Side-chain recognition between a minibinder and an ESAT-6-like protein

The starting design is a 64-residue minibinder, two helices joined by a loop, that lies along the helices of its target, an ESAT-6-like protein.

Target sequence: MSIISVDTELLQLKSANVKATVDRISTDVQAMKRGLDELQGTWRGSAATNFQGLITEWTITQGKVEAALASINTALASAAATYAQAEQGNTQRFS

Starting binder sequence: MSDEKQELLQALAANLEQQLAILRRLRRGRDSPPNPEVWPPSFKELIARRAEIEASLSKVIRSR

This is the structural model for those sequences.
């Protein structure tokens, strides 16, 4: 066993925790969308108009959150590929 | 630095769960029409804080 193996396991654990949190956020976003749509359809008049303003503000933030989550997923995939290549190269040179 | 990303994601998840709790309360009390002046201040604060968390995440992702 090497120090590189220990560092790789710690990185994999942190990556799994990040992915699990991203999945929870994605689930909650979809639940929010459904809940907001149902409330919007239930109310009328000035209450519905004022609620629409909050939904608009929420939607802008949600789009930015989804973009950030996509960037994190891309970074995680790139880091995993880089570490796999580094380990493969080291093994061939010293085995 | 990866700890900062995890902390920000955990804060975002907690924020969204609190927003969902407010929505569930509003759905149960649908006989009381929502007025923006009487919306729970915490809902507006949660939206604003969510935007701050997103901005911090974007800076950490792009700066690194």
């Amino acid at each position: 066993m090497s120090i590189i193996s220990v560092d790789t396991e710690l990185l994999q654990l942190k990556s799994a925790n990040v992915k699990a949190t991203v999945d929870r956020i994605s689930t909650d976003v979809q639940a929010m969308k459904r809940g907001l749509d149902e409330l919007q359809g239930t109310w009328r008049g000035s209450a519905a108009t004022n609620f629409q303003g909050l939904i608009t503000e929420w939607t802008i933030t949600q789009g930015k959150v989804e973009a950030a989550l996509a960037s994190i997923n891309t970074a995680l995939a790139s880091a995993a590929a880089t570490y796999a290549q580094a380990e493969q190269g080291n093994t061939q040179r010293f085995s | 630095m990866s700890d900062e990303k995890q902390e920000l994601l955990q804060a975002l998840a907690a924020n969204l769960e609190q927003q969902l709790a407010i929505l569930r309360r509003l759905r149960r009390g649908r006989d009381s029409p929502p007025n923006p002046e009487v919306w729970p201040p915490s809902f507006k604060e949660l939206i604003a804080r969510r935007a701050e968390i997103e901005a911090s995440l974007s800076k950490v992702i792009r700066s690194r």

All complexes here are computed models, and all binding outcomes are predictions drawn from them, not measurements.

The binder's first helix lays Leu9, Leu12, Leu16, Leu20, Leu23 and Leu26 along a largely nonpolar strip that includes the target's Val18, Ile25, Met32 and Leu39. Binder Asp3 and Arg27 form salt bridges with target Lys14 and Glu38, respectively, and binder Gln19 hydrogen-bonds to target Trp58. The loop covers the target's Trp43, Asn50 and Phe51, and the second helix runs back from target Leu54 to Ile72. Each design is made from, and compared with, the best sequence so far, called the parent sequence.

1. Pro34Ile replaces a binder loop proline that rests on target Trp43. Versus the parent sequence, this design is predicted to bind worse. It has no reliable pose, so contacts cannot explain the loss, although proline's rigid ring may help to shape the loop.

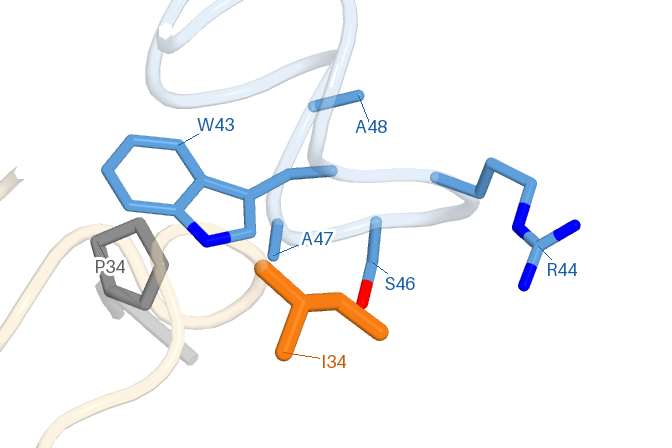
Pro34Ile, overlaid on the parent pose near target Trp43 and Ala47, with the old side chain gray, the new one orange and target residues blue. These views use one predicted model apiece and draw its polar contacts as dashes; the description keeps to bonds found in a majority of the models.

2. Leu9Met+Leu16Phe changes two leucines of the first helix, one touching target Val18, Thr21, Val22 and Ile72, the other target Ile25 and Asp28. Following these substitutions, the binder is expected to hold the target less tightly. Its placement is uncertain, and neither substitution can be blamed separately.

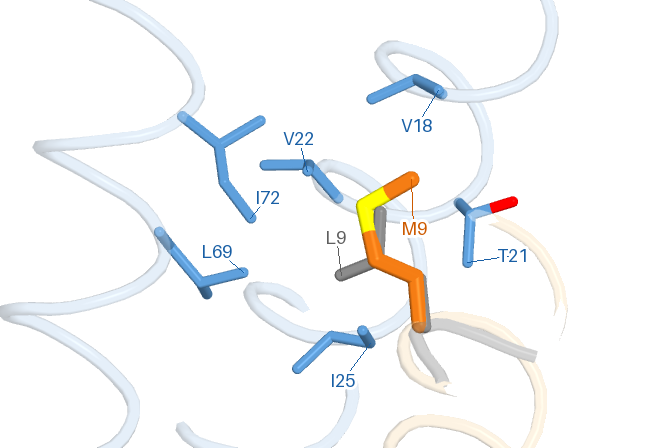
Leu9Met, overlaid on the parent pose among target Val18, Thr21, Val22 and Ile72.

3. Leu23Met exchanges a branched side chain for a flexible one where the first helix meets target Met32 and Leu36. With methionine in the binder, predicted affinity falls. No dependable pose emerges, but one possible cost is the greater entropy that methionine loses on being held still.

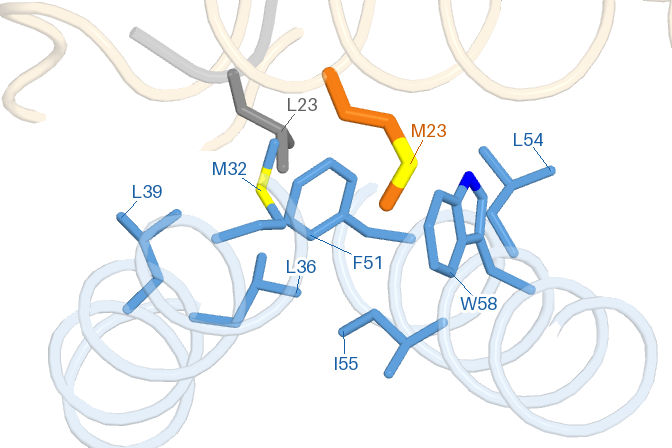
Leu23Met beside target Met32, Leu36 and Leu39.

4. Leu26Asn+Ala51Ser puts polar groups in place of a first-helix leucine lying against target Leu39 and Trp43 and a second-helix alanine grazing target Thr61. For this design, we would expect weaker binding than the parent's. Lost nonpolar contact is a plausible cause, though there is no trustworthy pose to confirm it.

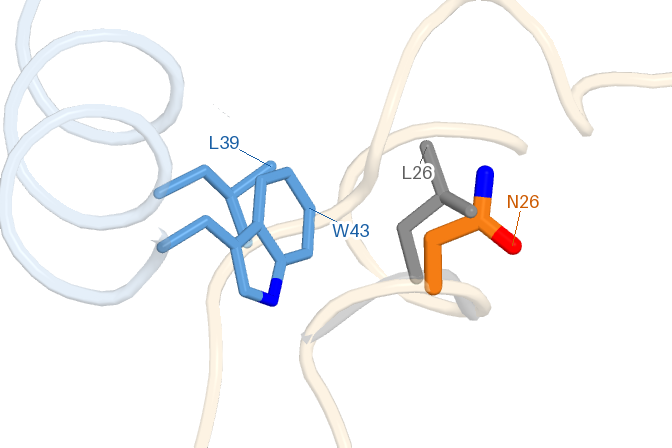
Leu26Asn, overlaid on the parent pose next to target Leu39 and Trp43.

5. Leu16Arg+Gln19Ile+Leu20Ser rewrites the middle of the first helix, which covers target Ile25, Asp28, Ala31 and Met32 and hydrogen-bonds to target Trp58. When these enter the parent sequence, modeled binding declines. The binder finds no clear position. Giving up two leucines and a hydrogen-bonding amide together may remove too much of the central interface.

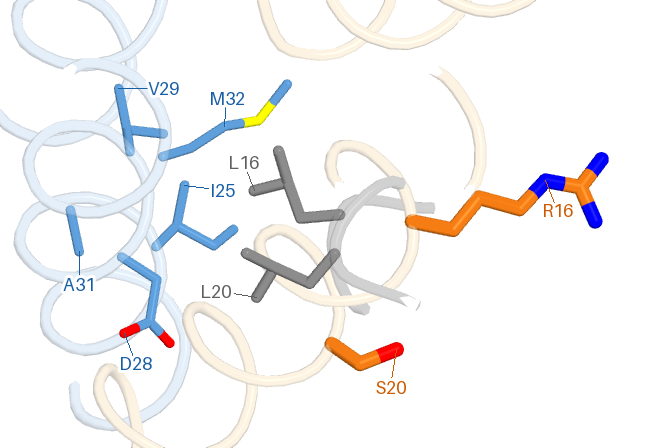
Leu16Arg+Leu20Ser opposite target Ile25, Asp28, Ala31 and Met32.

6. Arg30Leu+Lys44Tyr+Ala51Leu alters a loop arginine that brushes target Thr42, a second-helix lysine lying on target Leu54, and the alanine near target Thr61. Compared with the parent, the design binds worse in the prediction. The pose is too uncertain to show why.

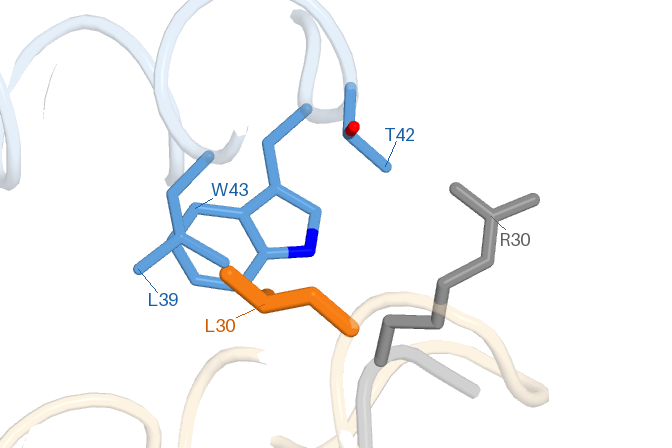
Arg30Leu, overlaid on the parent pose near target Leu39, Thr42 and Trp43.

7. Leu16Phe+Arg30Thr+Lys44Arg changes the leucine on target Ile25 and Asp28, the arginine near target Thr42 and the lysine on target Leu54. After these substitutions, the binder is predicted to bind less tightly. Without a settled pose, the loss cannot be traced to any one contact.

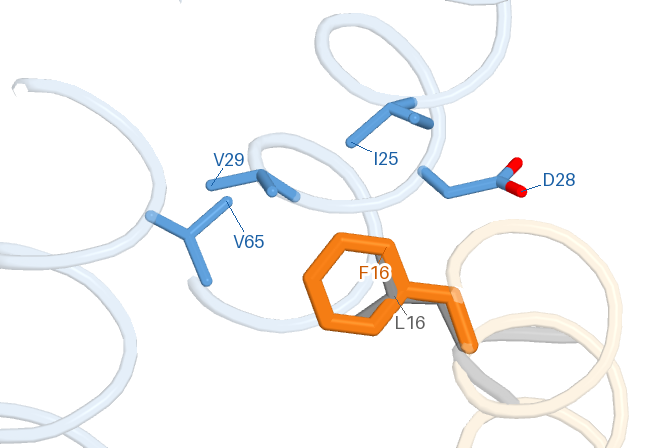
Leu16Phe, overlaid on the parent pose among target Ile25, Asp28, Val29 and Val65.

8. Arg50Lys keeps the positive charge of a second-helix residue that lies across target Trp58, Thr61, Gln62 and Val65. With lysine in place, computed affinity drops, and no convincing pose results. Lysine may retain the cost of a partly buried charge while packing less well than arginine. The starting design remains the parent sequence.

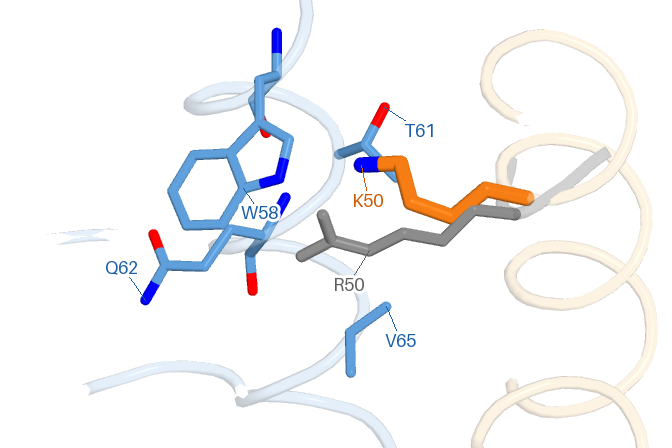
Arg50Lys, overlaid on the parent pose against target Trp58, Thr61, Gln62 and Val65.

9. Arg50Ser replaces the same arginine, on target Trp58, Thr61, Gln62 and Val65, with a small neutral residue. Here we would expect binding to be far stronger than the parent's. Serine only skims target Thr61 and Gln62. Elsewhere, binder Met1 gains target Val18 and Leu76, binder Leu23 gains target Leu39, and binder Leu9 loses target Val18. Taken with the lysine result, this suggests that a long cationic side chain fits poorly here and that removing it lets the helices settle. This design becomes the parent sequence.

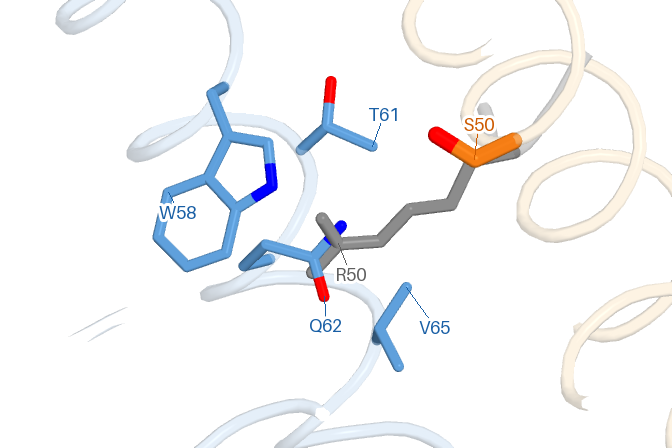
Arg50Ser facing target Trp58, Thr61, Gln62 and Val65.

10. Ser2Leu+Glu17Gln changes two first-helix residues, a serine with no lasting target contact and a glutamate close to the like-charged target Asp28. When the pair is introduced, predicted binding improves. Binder Leu2 lies against target Leu11 and Lys14, and binder Gln17 hydrogen-bonds to target Asp28, while binder Met1 loses its recent contacts. Added packing, relief of repulsion or both could account for the gain. Both substitutions are carried forward.

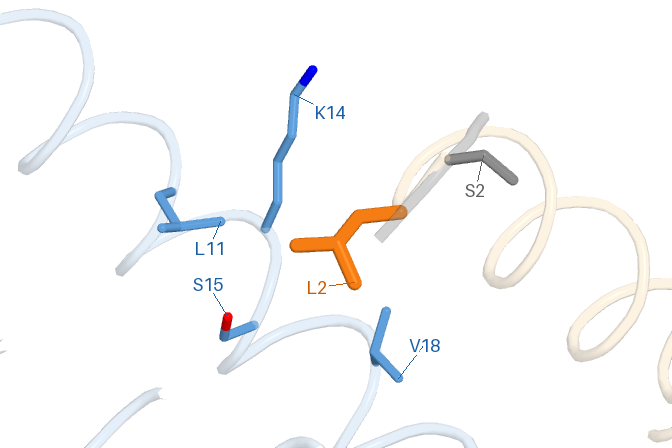
Ser2Leu beside target Leu11, Lys14 and Val18.

11. Glu54Lys reverses a charge where the second helix touches target Lys64 and Val65. Versus the parent sequence, it is predicted to bind worse. The new lysine keeps target Val65 but trades target Lys64 for Thr61, probably because the two positive charges repel.

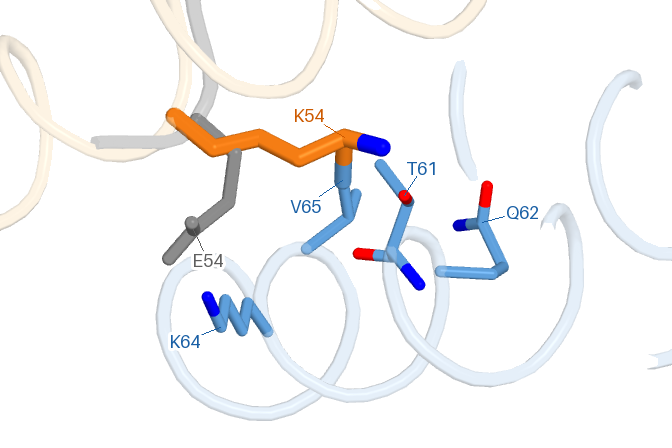
Glu54Lys near target Thr61, Lys64 and Val65.

12. Lys44Arg, now alone, changes the second-helix lysine resting on target Leu54. Following this substitution, the binder is expected to bind about as tightly as the parent. Arginine keeps that contact and adds a salt bridge to target Glu57, while binder Leu2 loses target Leu11. An exposed ion pair may gain little in competition with water. The substitution is not kept.

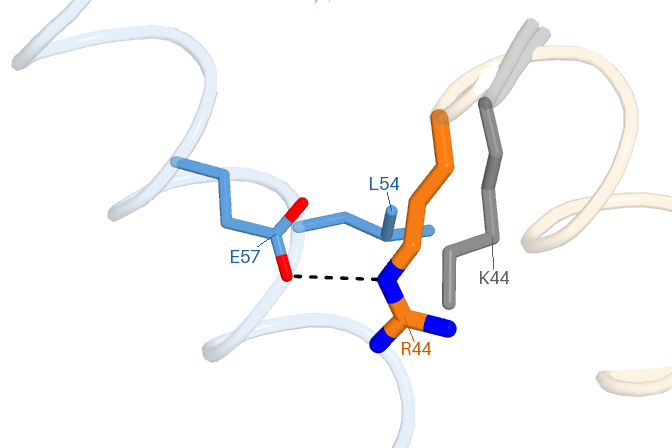
Lys44Arg with target Leu54 and Glu57.

13. Gln19Phe+Ala51Glu+Leu57Phe replaces the glutamine that touches target Met32 and bonds to target Trp58, the alanine near target Thr61, and a second-helix leucine on target Ile72. With these in the binder, predicted affinity falls sharply, and the pose changes. Binder Phe19 lodges among target Val29, Met32, Phe51, Leu54, Ile55 and Trp58, binder Phe57 moves to target Ile25 and Asp28, and binder Glu51 has no stable partner. The rings may gain local packing at the expense of the overall fit.

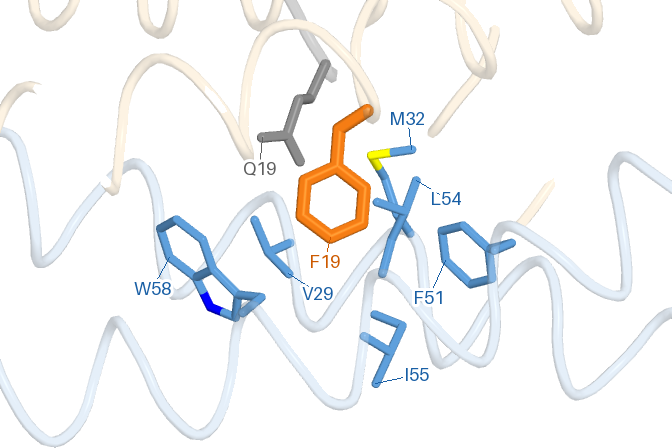
Gln19Phe among target Val29, Met32, Phe51 and Trp58.

14. Leu12Trp+Leu20Ile+Pro36Arg alters a leucine on target Ile25 and Val65, another on target Asp28, Ala31 and Met32, and a loop proline on target Asn50. We would expect this design to bind more weakly than the parent. Binder Trp12 adds target Val29, binder Ile20 loses target Ala31, and binder Arg36 hydrogen-bonds to target Thr42 and touches Trp43. Binder Leu9 leaves target Thr21 and Val22, and binder Leu16 shifts from target Ile25 to Val29 and Met32. The bulky indole may displace its neighbors, but its effect is not isolated.

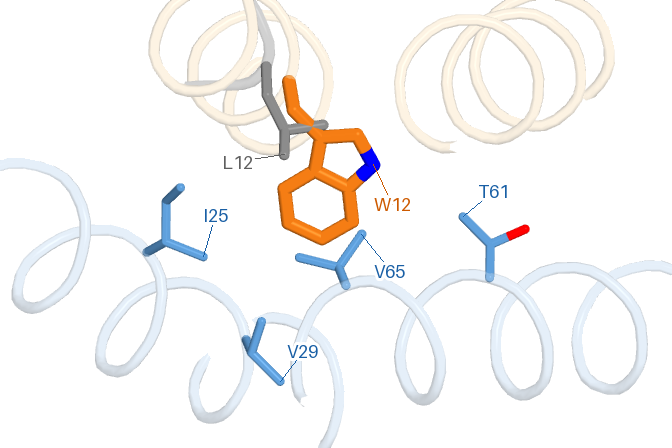
Leu12Trp against target Ile25, Val29 and Val65.

15. Leu9Met, by itself, changes a leucine now surrounded by target Thr21, Val22, Ile25 and Ile72. When it enters the parent sequence, computed binding declines. Methionine keeps those partners and adds target Val18, while binder Leu2 loses target Leu11. The contacts offer no clear explanation, though branched leucine may simply fit more snugly.

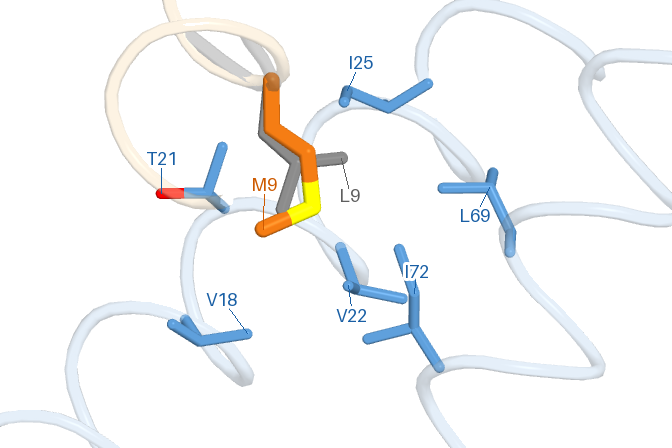
Leu9Met among target Val18, Thr21, Val22, Ile25 and Ile72.

16. Ala13Lys lengthens a first-helix residue that touches target Ile25. Against the parent, the design is predicted to bind about equally well. Lysine retains that contact and reaches target Arg24, where like charges may offset the extra packing. The parent sequence is unchanged.

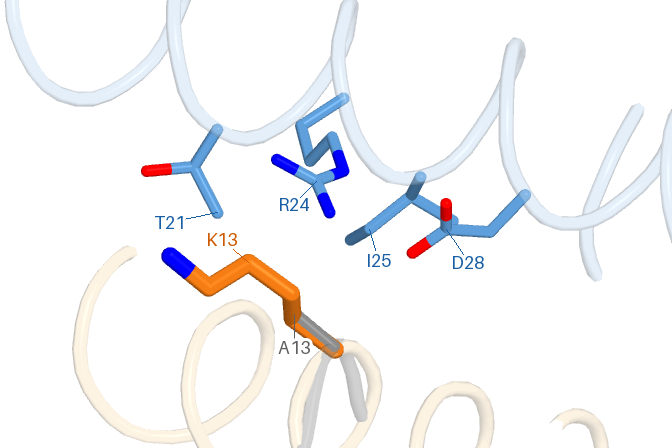
Ala13Lys near target Arg24, Ile25 and Asp28.

17. Gln6Tyr+Glu54Tyr replaces a first-helix glutamine that touches target Asn17 and Val18 and hydrogen-bonds to target Thr21, along with the glutamate on target Lys64 and Val65. Following these substitutions, the binder is predicted to bind far less tightly. Both tyrosines keep the old packing partners, but the hydrogen bond disappears, as does the negative charge beside target Lys64. Either loss could contribute.

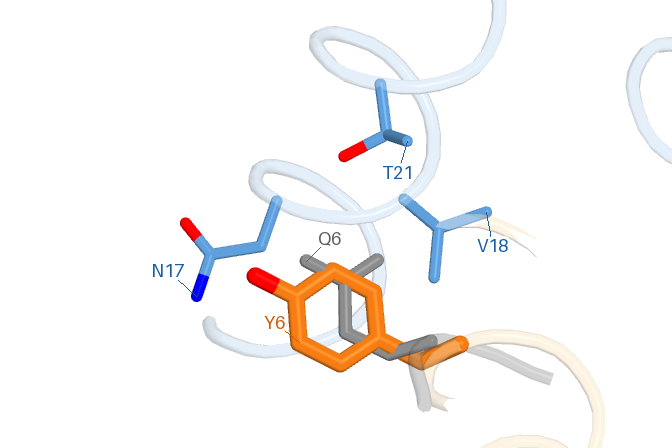
Gln6Tyr beside target Asn17, Val18 and Thr21.

18. Leu16Phe+Asn35Pro+Lys44Arg changes the leucine on target Ile25 and Asp28, a loop asparagine with no regular partner, and the lysine on target Leu54. With all three in the binder, predicted affinity rises. Binder Phe16 spans both target helices through Ile25, Val29, Trp58 and Val65, and binder Arg44 pairs with target Glu57. Binder Pro35 and Pro36 settle on target Trp43, to which the backbone of binder Pro33 hydrogen-bonds, while binder Leu26 loses target Leu39. A stiffer loop and a better-filled groove may both help. Neither earns sole credit, and Leu16Phe also occurs in designs 2 and 7, so its value may depend on context. All three substitutions are carried forward.

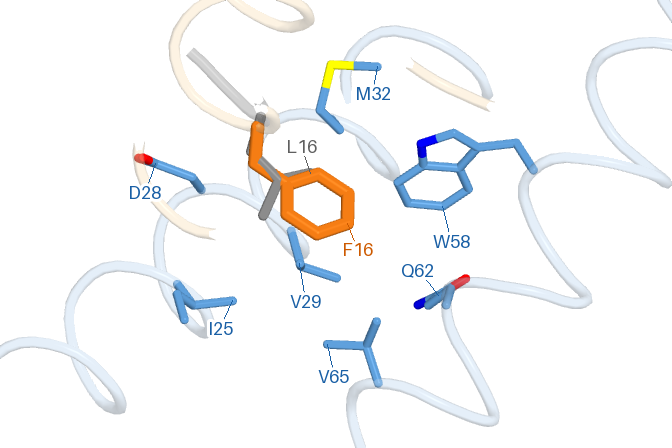
Leu16Phe among target Ile25, Val29, Trp58 and Val65.

19. Leu23Asp+Pro34Ser replaces a leucine lying on target Met32, Gly35 and Leu36 and a proline that now only grazes target Trp43. For this design, expected binding is weaker than the parent's. Binder Asp23 keeps only target Met32, binder Ser34 remains marginal, and binder Arg27 picks up target Gly35. The likeliest cause is a short, charged side chain on a nonpolar patch, although the loop may also loosen.

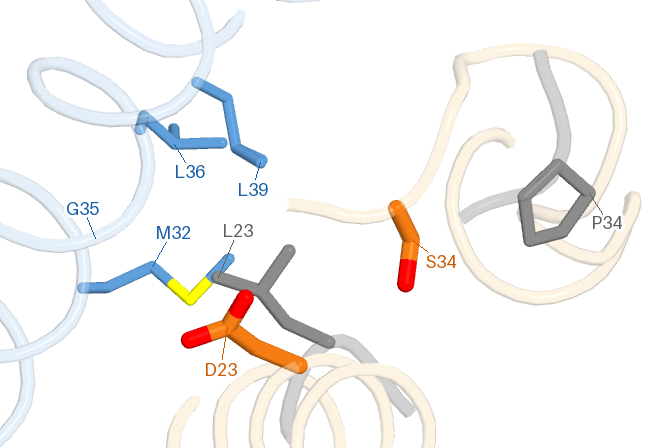
Leu23Asp+Pro34Ser, shown with target Met32, Gly35, Leu36 and Leu39.

The best sequence overall is design 18, which carries Ser2Leu+Leu16Phe+Glu17Gln+Asn35Pro+Lys44Arg+Arg50Ser. It is predicted to bind far better than the starting design, and its interface is modeled with confidence.

Final binder sequence: MLDEKQELLQALAANFQQQLAILRRLRRGRDSPPPPEVWPPSFRELIARSAEIEASLSKVIRSR

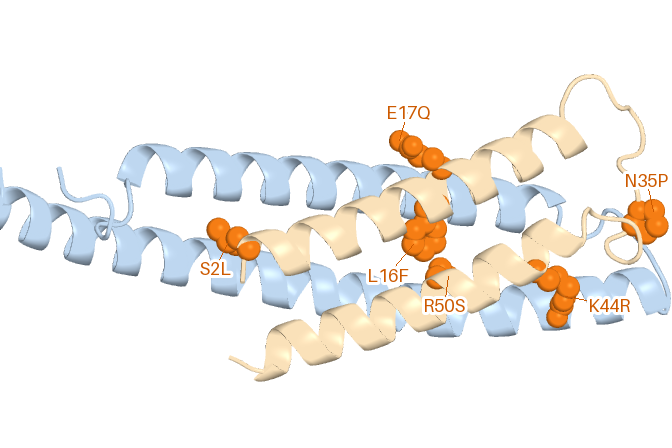
The final complex, with the target pale blue, the binder pale orange and side chains that differ from the start as orange spheres.

Against this target, the predictions favor a nonpolar ridge on the binder's first helix: leucines at 9, 12, 20 and 23, following the target from Thr21 to Leu36, with phenylalanine at 16 in the final context. Binder Trp39, Phe43, Ile47, Leu57 and Ile61 extend that surface, and a proline-rich loop covers target Trp43. The favored polar residues complement their neighbors, with binder Gln6 at target Thr21, Gln19 at target Trp58, neutral Gln17 near target Asp28 and Glu54 beside target Lys64. Binder Asp3, Arg27 and Arg44 supply salt bridges, although the last brings no clear predicted gain alone.

The clearest single preference is for a small neutral residue, serine, over arginine or lysine at binder position 50. The predictions disfavor methionine at 9 or 23, isoleucine at 34 and lysine at 54. Less certainly, because these come in combinations, they also argue against polar or charged residues in the ridge and aromatic rings in place of the hydrogen-bonding glutamines.